Student: The target is a response regulator receiver domain-containing protein from Rhodobacterales.

Target sequence: MIRLLHVEDDLDILEITLMALGISGEFEIKQCSSPEDALREVEQFGPDVLLLDLMMPGMSGDILLGKLRTIPSLATTTAIFMTARAQPHEIEALISKGAKDVIVKPFDALTLGDQVKAIFERA

Starting minibinder sequence: SDDMLEQYLYSLIYYVEEYKKEKENGGDDSFSEKDEKRIEKIMKIIEFLRKKLEEKRKRRRDEDDN

Computed backbone of the complex, before any changes:
Amino acid sequence: MIRLLHVEDDLDILEITLMALGISGEFEIKQCSSPEDALREVEQFGPDVLLLDLMMPGMSGDILLGKLRTIPSLATTTAIFMTARAQPHEIEALISKGAKDVIVKPFDALTLGDQVKAIFERA
Amino acid sequence: SDDMLEQYLYSLIYYVEEYKKEKENGGDDSFSEKDEKRIEKIMKIIEFLRKKLEEKRKRRRDEDDN
């Protein structure tokens, strides 16, 4: 079981993502509807993967990742941004901020789990 | 947005319809219990999306009638 923390403020996207990741059954999933909830809950959950929406009210996903990286147990945890915009320079900037990869929304619900697993397992 | 939800819905419906078509052509022996459970999970997603889109369509009709 891959432990995945998903942070997303849109409740419909939270539900779709949960069900899509559930198709393969390879994940133990914790969802937070705000960056603040994620900061409070992340250490107790102990994620293998951070799946962070980029554009959230109050605190963007890249700022959240920066804060999460100050937690020693999360210093090298696989981080993946989800974004509606994916120009090459935007993707490069997100990688430079510590993300391993970027998933562009709308994602393919049939293959999301395989995509996340492949990113996590990539050397 | 409503457009994103519709994209999810139509792609999943298409997948299920292709699965049923292939099952009819290849018979039940070509498909596993794991494949059937995967389809059941996808059908639940389809039902969620249909319900959510219908709620949004009703809200728009109510707004237009005002």

All structures and binding outcomes here are computed predictions, untested by experiment.

The first mutant changes the binder's Y to L at position 8, K to R at position 52 and R to E at position 59. Y8 touches the target's I16, P106 and F107, K52 forms a salt bridge with its D12, and R59 has no lasting contact. Would this be a gain or a loss for binding?

Tutor: Neither one, by prediction, so the starting design remains the reference, our best so far. L8 touches only target I16, binder M4 picks up target F107, and R52 keeps the salt bridge. Individual effects could be small or could cancel.

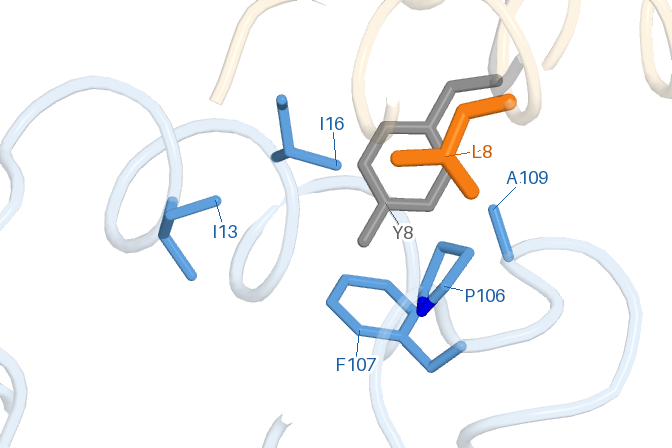
Y to L at position 8, with the old side chain in gray, the new in orange, and target residues including I16, P106 and F107 in blue. Only one of the repeated predictions is pictured each time, with dashes for its possible hydrogen bonds; a bond that most other predictions lack is treated as absent in the text.

Student: Binder Y15 rests against target L110. Would you expect Y to I at position 15 to help the binder engage?

Tutor: No, predicted engagement seems unaffected, and the reference stands. Isoleucine still meets L110, although binder L12 loses its contact there. The aromatic ring appears dispensable.

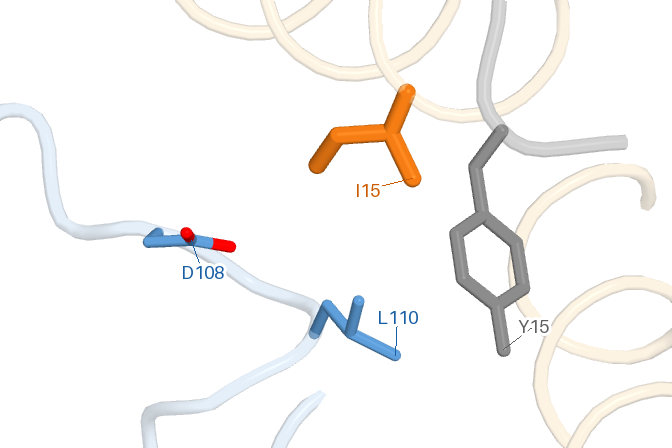
Y to I at position 15, beside target D108 and L110.

Student: Binder R38 lies against target I23 and hydrogen-bonds to the backbone of target L110. Give me a call on R to A at position 38: keep, cut or indifferent?

Tutor: Indifferent; modelled binding is flat, so R38 stays. Alanine loses the hydrogen bond and only grazes I23, which suggests that arginine's contacts bring little net benefit.

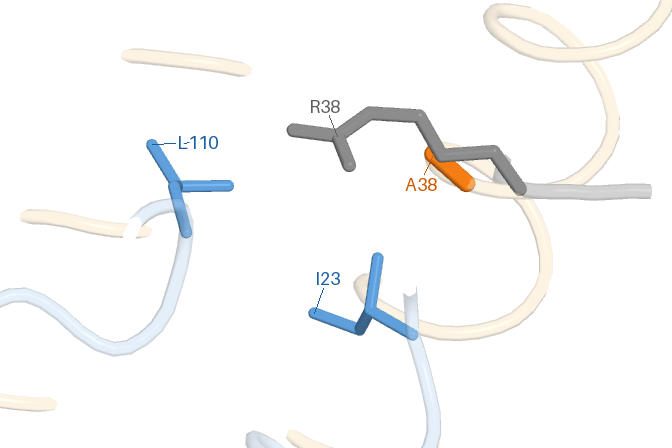
R to A at position 38, with target I23 and L110.

Student: In the binder's second helix, L49 touches target I16. Following L to I at position 49, how does the mutant compare?

Tutor: It is predicted to bind better, and becomes the reference. I49 touches the same I16, so the contacts don't explain the gain. Its differently branched shape may simply fit more snugly.

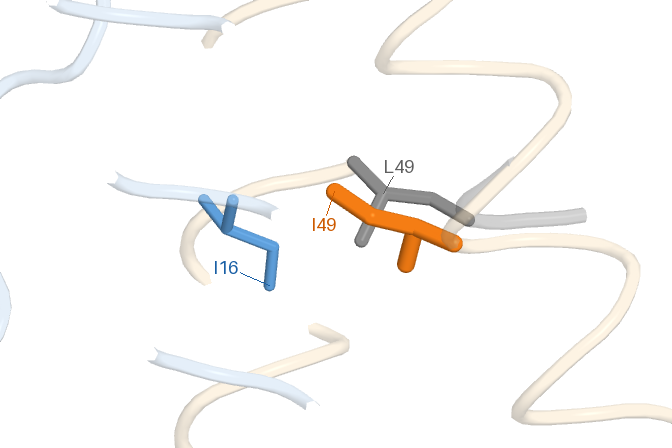
L to I at position 49, next to target I16.

Student: Next come L to K at position 12, Y to V at position 15 and I to V at position 45. L12 and Y15 touch target L110, while I45 meets target M19 and I23. Does this undermine what the reference does well?

Tutor: Yes, predicted binding is far worse, and the mutant is dropped. No reliable bound arrangement emerges, so new contacts are unknown. A charged lysine facing a hydrophobic patch is one suspect, but the two smaller valines could also contribute.

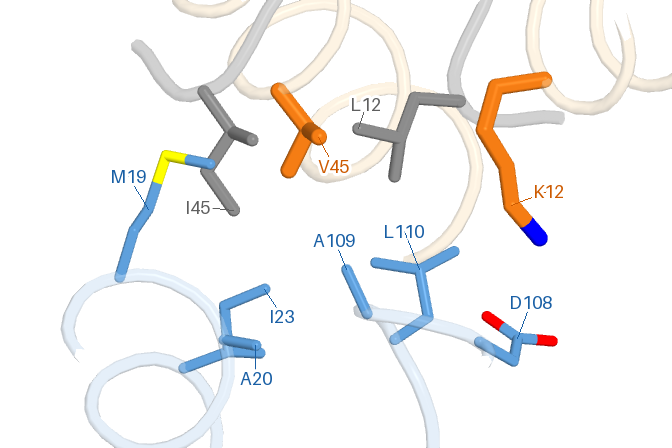
I to V at position 45 and L to K at position 12, with target residues including M19, I23 and L110.

Student: Binder K58, in the second helix, has no consistent target contact. Would K to R at position 58 be a gain or a loss?

Tutor: Neither one in the prediction, so K58 stays. Arginine finds no partner either, though binder M4 now touches target K105. Keeping the same charge away from the interface probably changes little.

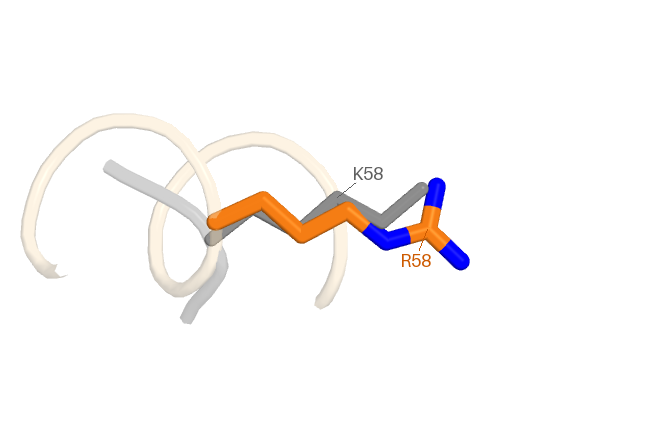
K to R at position 58, with no target residue near enough to show.

Student: Binder I42 sits against target L110. Would you expect I to E at position 42 to help engagement?

Tutor: No, it is expected to hinder it, and I42 stays. Glutamate still touches L110 and hydrogen-bonds to its backbone. Binder Y8 and Y15 gain target I13 and D108 respectively, and binder R38 forms a salt bridge with target D114, while binder L12 loses L110. The cost of partly burying a charge beside leucine plausibly outweighs the additions.

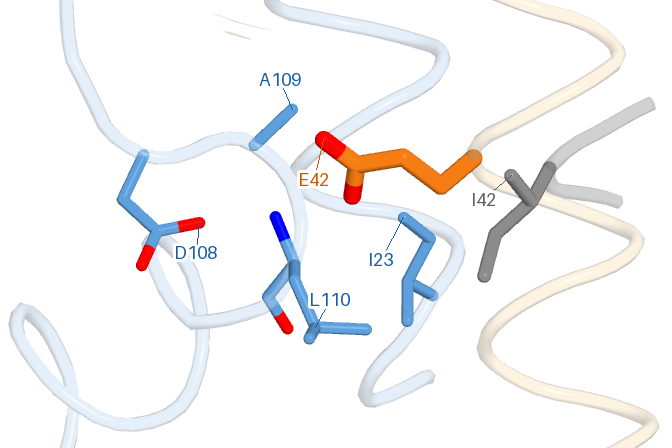
I to E at position 42, among target I23, D108, A109 and L110.

Student: Binder K52 pairs with the negative charge of target D12. What is your call on K to R at position 52 alone: keep, cut or indifferent?

Tutor: Keep; predicted binding improves, making this the reference. R52 retains the salt bridge, and binder L5 now touches D12 too. Arginine's broad charged group may meet the carboxylate more favorably. The first mutant showed no gain with it, but had two other substitutions and lacked I49.

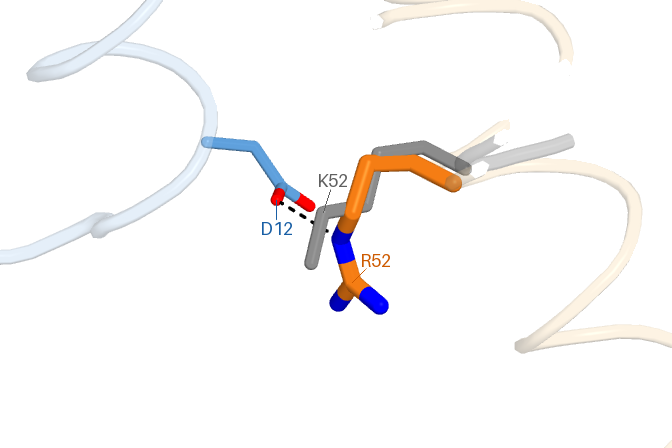
K to R at position 52, with target D12.

Student: Now take R to L at position 38 and R to N at position 52. R38 contacts the target's I23 and L110 backbone, and R52 bridges to its D12. How does this compare with the reference?

Tutor: It binds far worse in the model and is discarded. L38 keeps I23 without the hydrogen bond, while N52 hardly reaches D12. Since alanine was tolerated at position 38, the lost salt bridge is the likelier cause, though neither substitution is isolated.

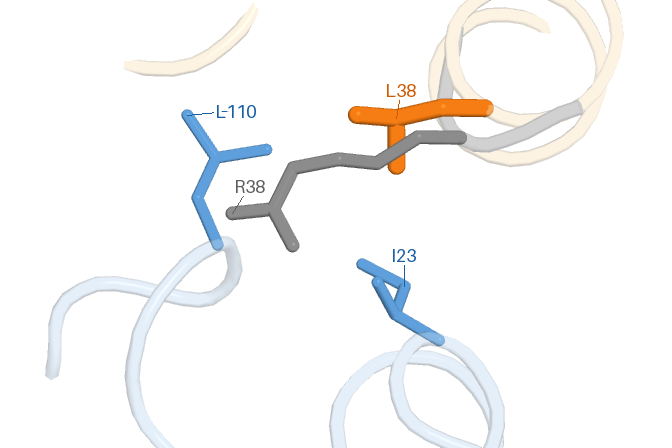
R to L at position 38, near target I23 and L110.

Student: Consider L to A at position 5, Y to H at position 8 and R to H at position 38. On the target, L5 touches D12, Y8 covers I13, P106 and F107, and R38 meets I23 and L110. Do these undermine the reference?

Tutor: Yes, severely, according to the prediction, and none is kept. The binder cannot be placed with confidence. Putting a smaller, polar histidine against the hydrophobic patch at position 8 may hurt, but the blame cannot be divided.

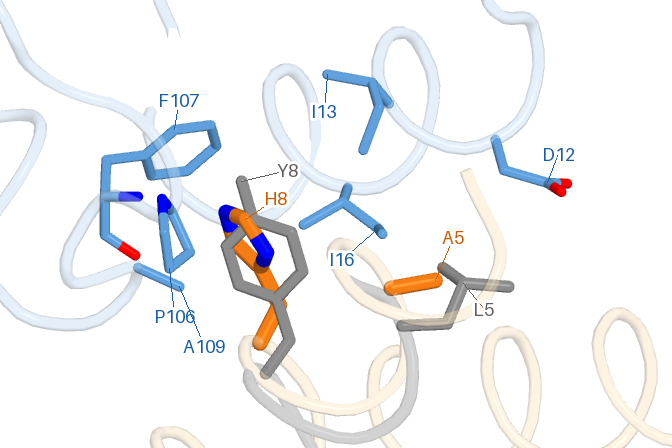
Y to H at position 8 and L to A at position 5, with target residues including D12, I13, P106 and F107.

Student: Near the binder's N terminus, we have S to H at position 1, L to R at position 5 and Q to I at position 7. S1 brushes target D10, L5 touches target D12, and Q7 touches target P106. Gain or loss?

Tutor: A predicted loss, so the reference holds. H1 has no stable contact, I7 keeps P106, and R5 forms salt bridges with both D10 and D12. Those contacts look attractive and leave the loss unexplained.

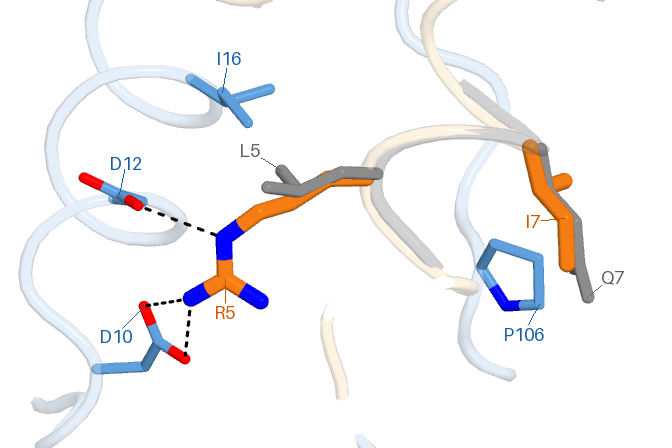
L to R at position 5 and Q to I at position 7, with target D10, D12, I16 and P106.

Student: Binder Y15 touches target L110, I45 touches target M19, and K56 bridges to target D12. Would you expect Y to H at position 15, I to L at position 45 and K to G at position 56 to help?

Tutor: No, computed engagement is about the same, and they aren't carried forward. H15 keeps L110, L45 reaches target I16 as well as M19, and G56 loses the salt bridge. Either that bridge matters little or another substitution compensates.

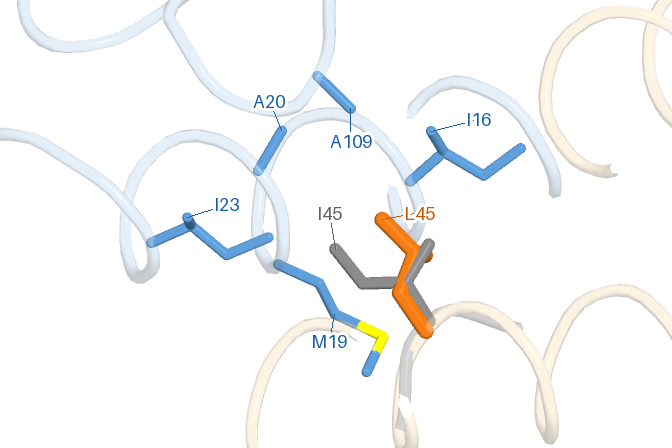
I to L at position 45, with target residues including I16, M19 and I23.

Student: Binder F48 lies across the target's helical residues D12, E15, I16 and M19. Keep, cut or indifferent for F to M at position 48?

Tutor: Cut; predicted binding worsens greatly. Methionine retains all but D12. Binder Q7 also loses target P106, while binder M4 and I45 gain target I13 and I23 respectively. A flexible chain probably cannot replace the broad, rigid surface that the ring lays on this helix.

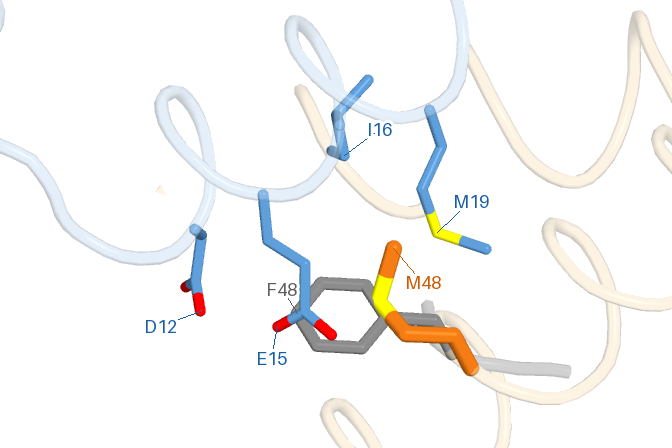
F to M at position 48, against target D12, E15, I16 and M19.

Student: Next are Y to S at position 8, K to L at position 41 and I to F at position 42. On the target, Y8 touches I13, P106 and F107, K41 touches I23 and hydrogen-bonds to the G22 backbone, and I42 meets L110. How does this mutant compare?

Tutor: It is predicted to bind far worse than the reference and is set aside. There is no trustworthy complex to inspect. Serine removes bulk, leucine's side chain cannot hydrogen-bond, and phenylalanine may crowd its site; any of these could matter.

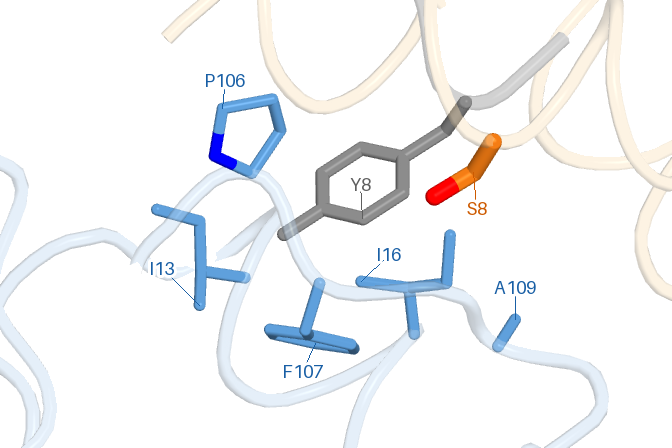
Y to S at position 8, with target residues including I13, P106 and F107.

Student: What about Y to L at position 8 with R to I at position 38? Y8 has those same partners, and R38 contacts the target's I23 and L110 backbone. Does the pair undermine the reference?

Tutor: No, it builds on it, with better predicted binding, and becomes the reference. L8 nestles against target I16, P106 and F107, while I38 keeps I23 without the hydrogen bond. Binder M4 gains target I13, and binder L12 gains target A109. Compact hydrophobic side chains may let both helices settle better. Neither substitution earns the credit alone, and L8 also appeared in the neutral first mutant.

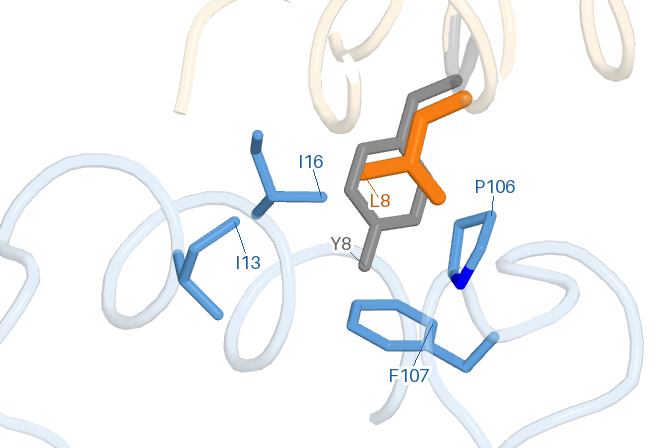
Y to L at position 8, among target I13, I16, P106 and F107.

Student: Binder Q7 leans on target P106. Would Q to M at position 7 be a gain or a loss?

Tutor: Neither one, as modelled, so Q7 stays. Methionine keeps P106, while binder M4 loses target I13. Extra hydrophobicity here seems to offer little.

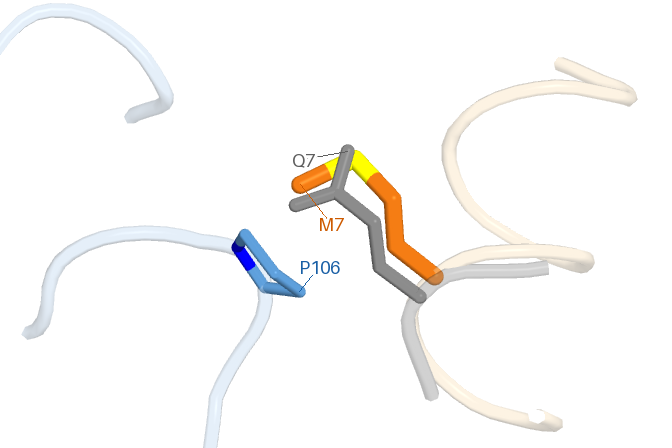
Q to M at position 7, beside target P106.

Student: Binder I45 contacts target M19. Would you expect I to K at position 45 to help engagement?

Tutor: No, it is predicted to hinder it badly, so I45 stays. Lysine still touches M19 and forms salt bridges with target D12 and E15, but the binder shifts. Its S11 meets target D108 and A109, while its K41 loses target G22 and I23, and its M4 loses target I13. Accommodating a charge at this hydrophobic site probably pulls the binder out of a better fit.

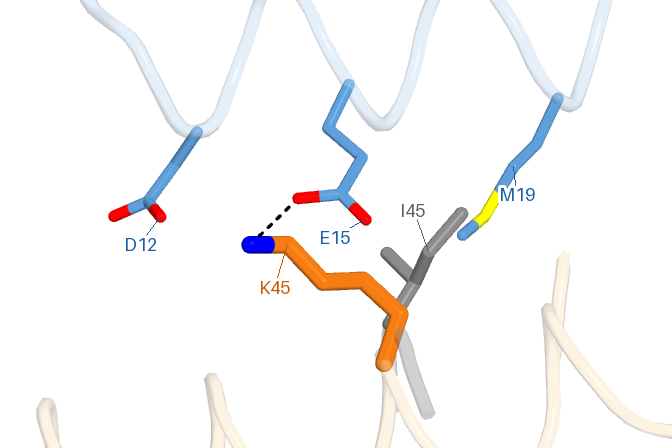
I to K at position 45, with the old binder overlaid on the new pose, near target D12, E15 and M19.

Student: Take S to P at position 11, Y to D at position 14 and K to D at position 37. All sit in the binder's helices without persistent target contact. Keep, cut or indifferent?

Tutor: Keep; computed binding improves, and this becomes the reference. None of the new residues steadily touches the target, and binder M4 loses target I13, so contacts don't explain it. An indirect effect on shape or charge is possible, but proline usually disrupts helices, so this is no general recipe.

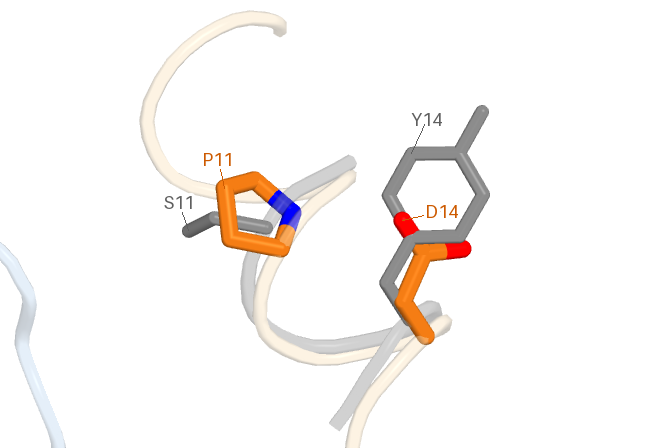
S to P at position 11 and Y to D at position 14, with no target residue close enough to show.

Student: Which design is best overall?

Tutor: That last mutant, which has a confidently modelled interface and far better predicted binding than the start. It carries L8, P11, D14, D37, I38, I49 and R52.

Final sequence: SDDMLEQLLYPLIDYVEEYKKEKENGGDDSFSEKDEDIIEKIMKIIEFIRKRLEEKRKRRRDEDDN

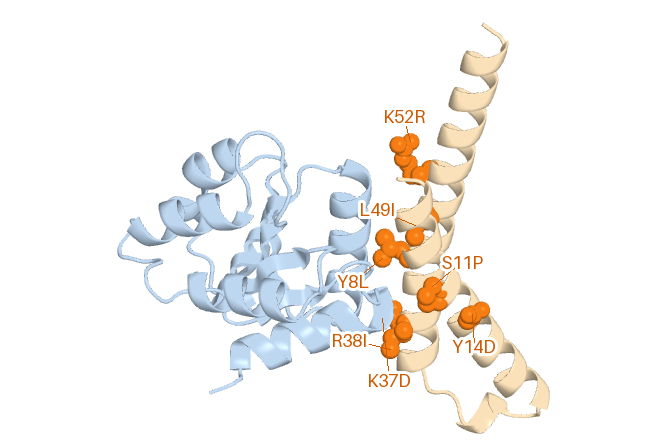
The final complex, with the target in pale blue, the binder in pale orange, and side chains that differ from the start as orange spheres.

Student: So what does this target want from a binder?

Tutor: The predictions favor a hydrophobic face with a positive charge beside target D12, preferably arginine at binder position 52. Against the target helix bearing I16 and M19, they favor aromatic F48, isoleucine at 49 and an aliphatic residue at 45. Binder L8 covers the target's P106 and F107 loop and is favored together with I38, which meets target I23. Binder L12 and I42 supply nonpolar contacts to target A109 and L110, while binder K41 hydrogen-bonds to the target's G22 backbone. Binder positions 7, 15 and 58 appear more tolerant.

The predictions disfavor glutamate at 42, lysine at 45 and losing the ring at 48. They also disfavor combinations that put lysine at 12, a small polar residue at 8 or a short neutral one at 52. Extra salt bridges alone do not signal better predicted binding, especially when they come at the expense of hydrophobic fit.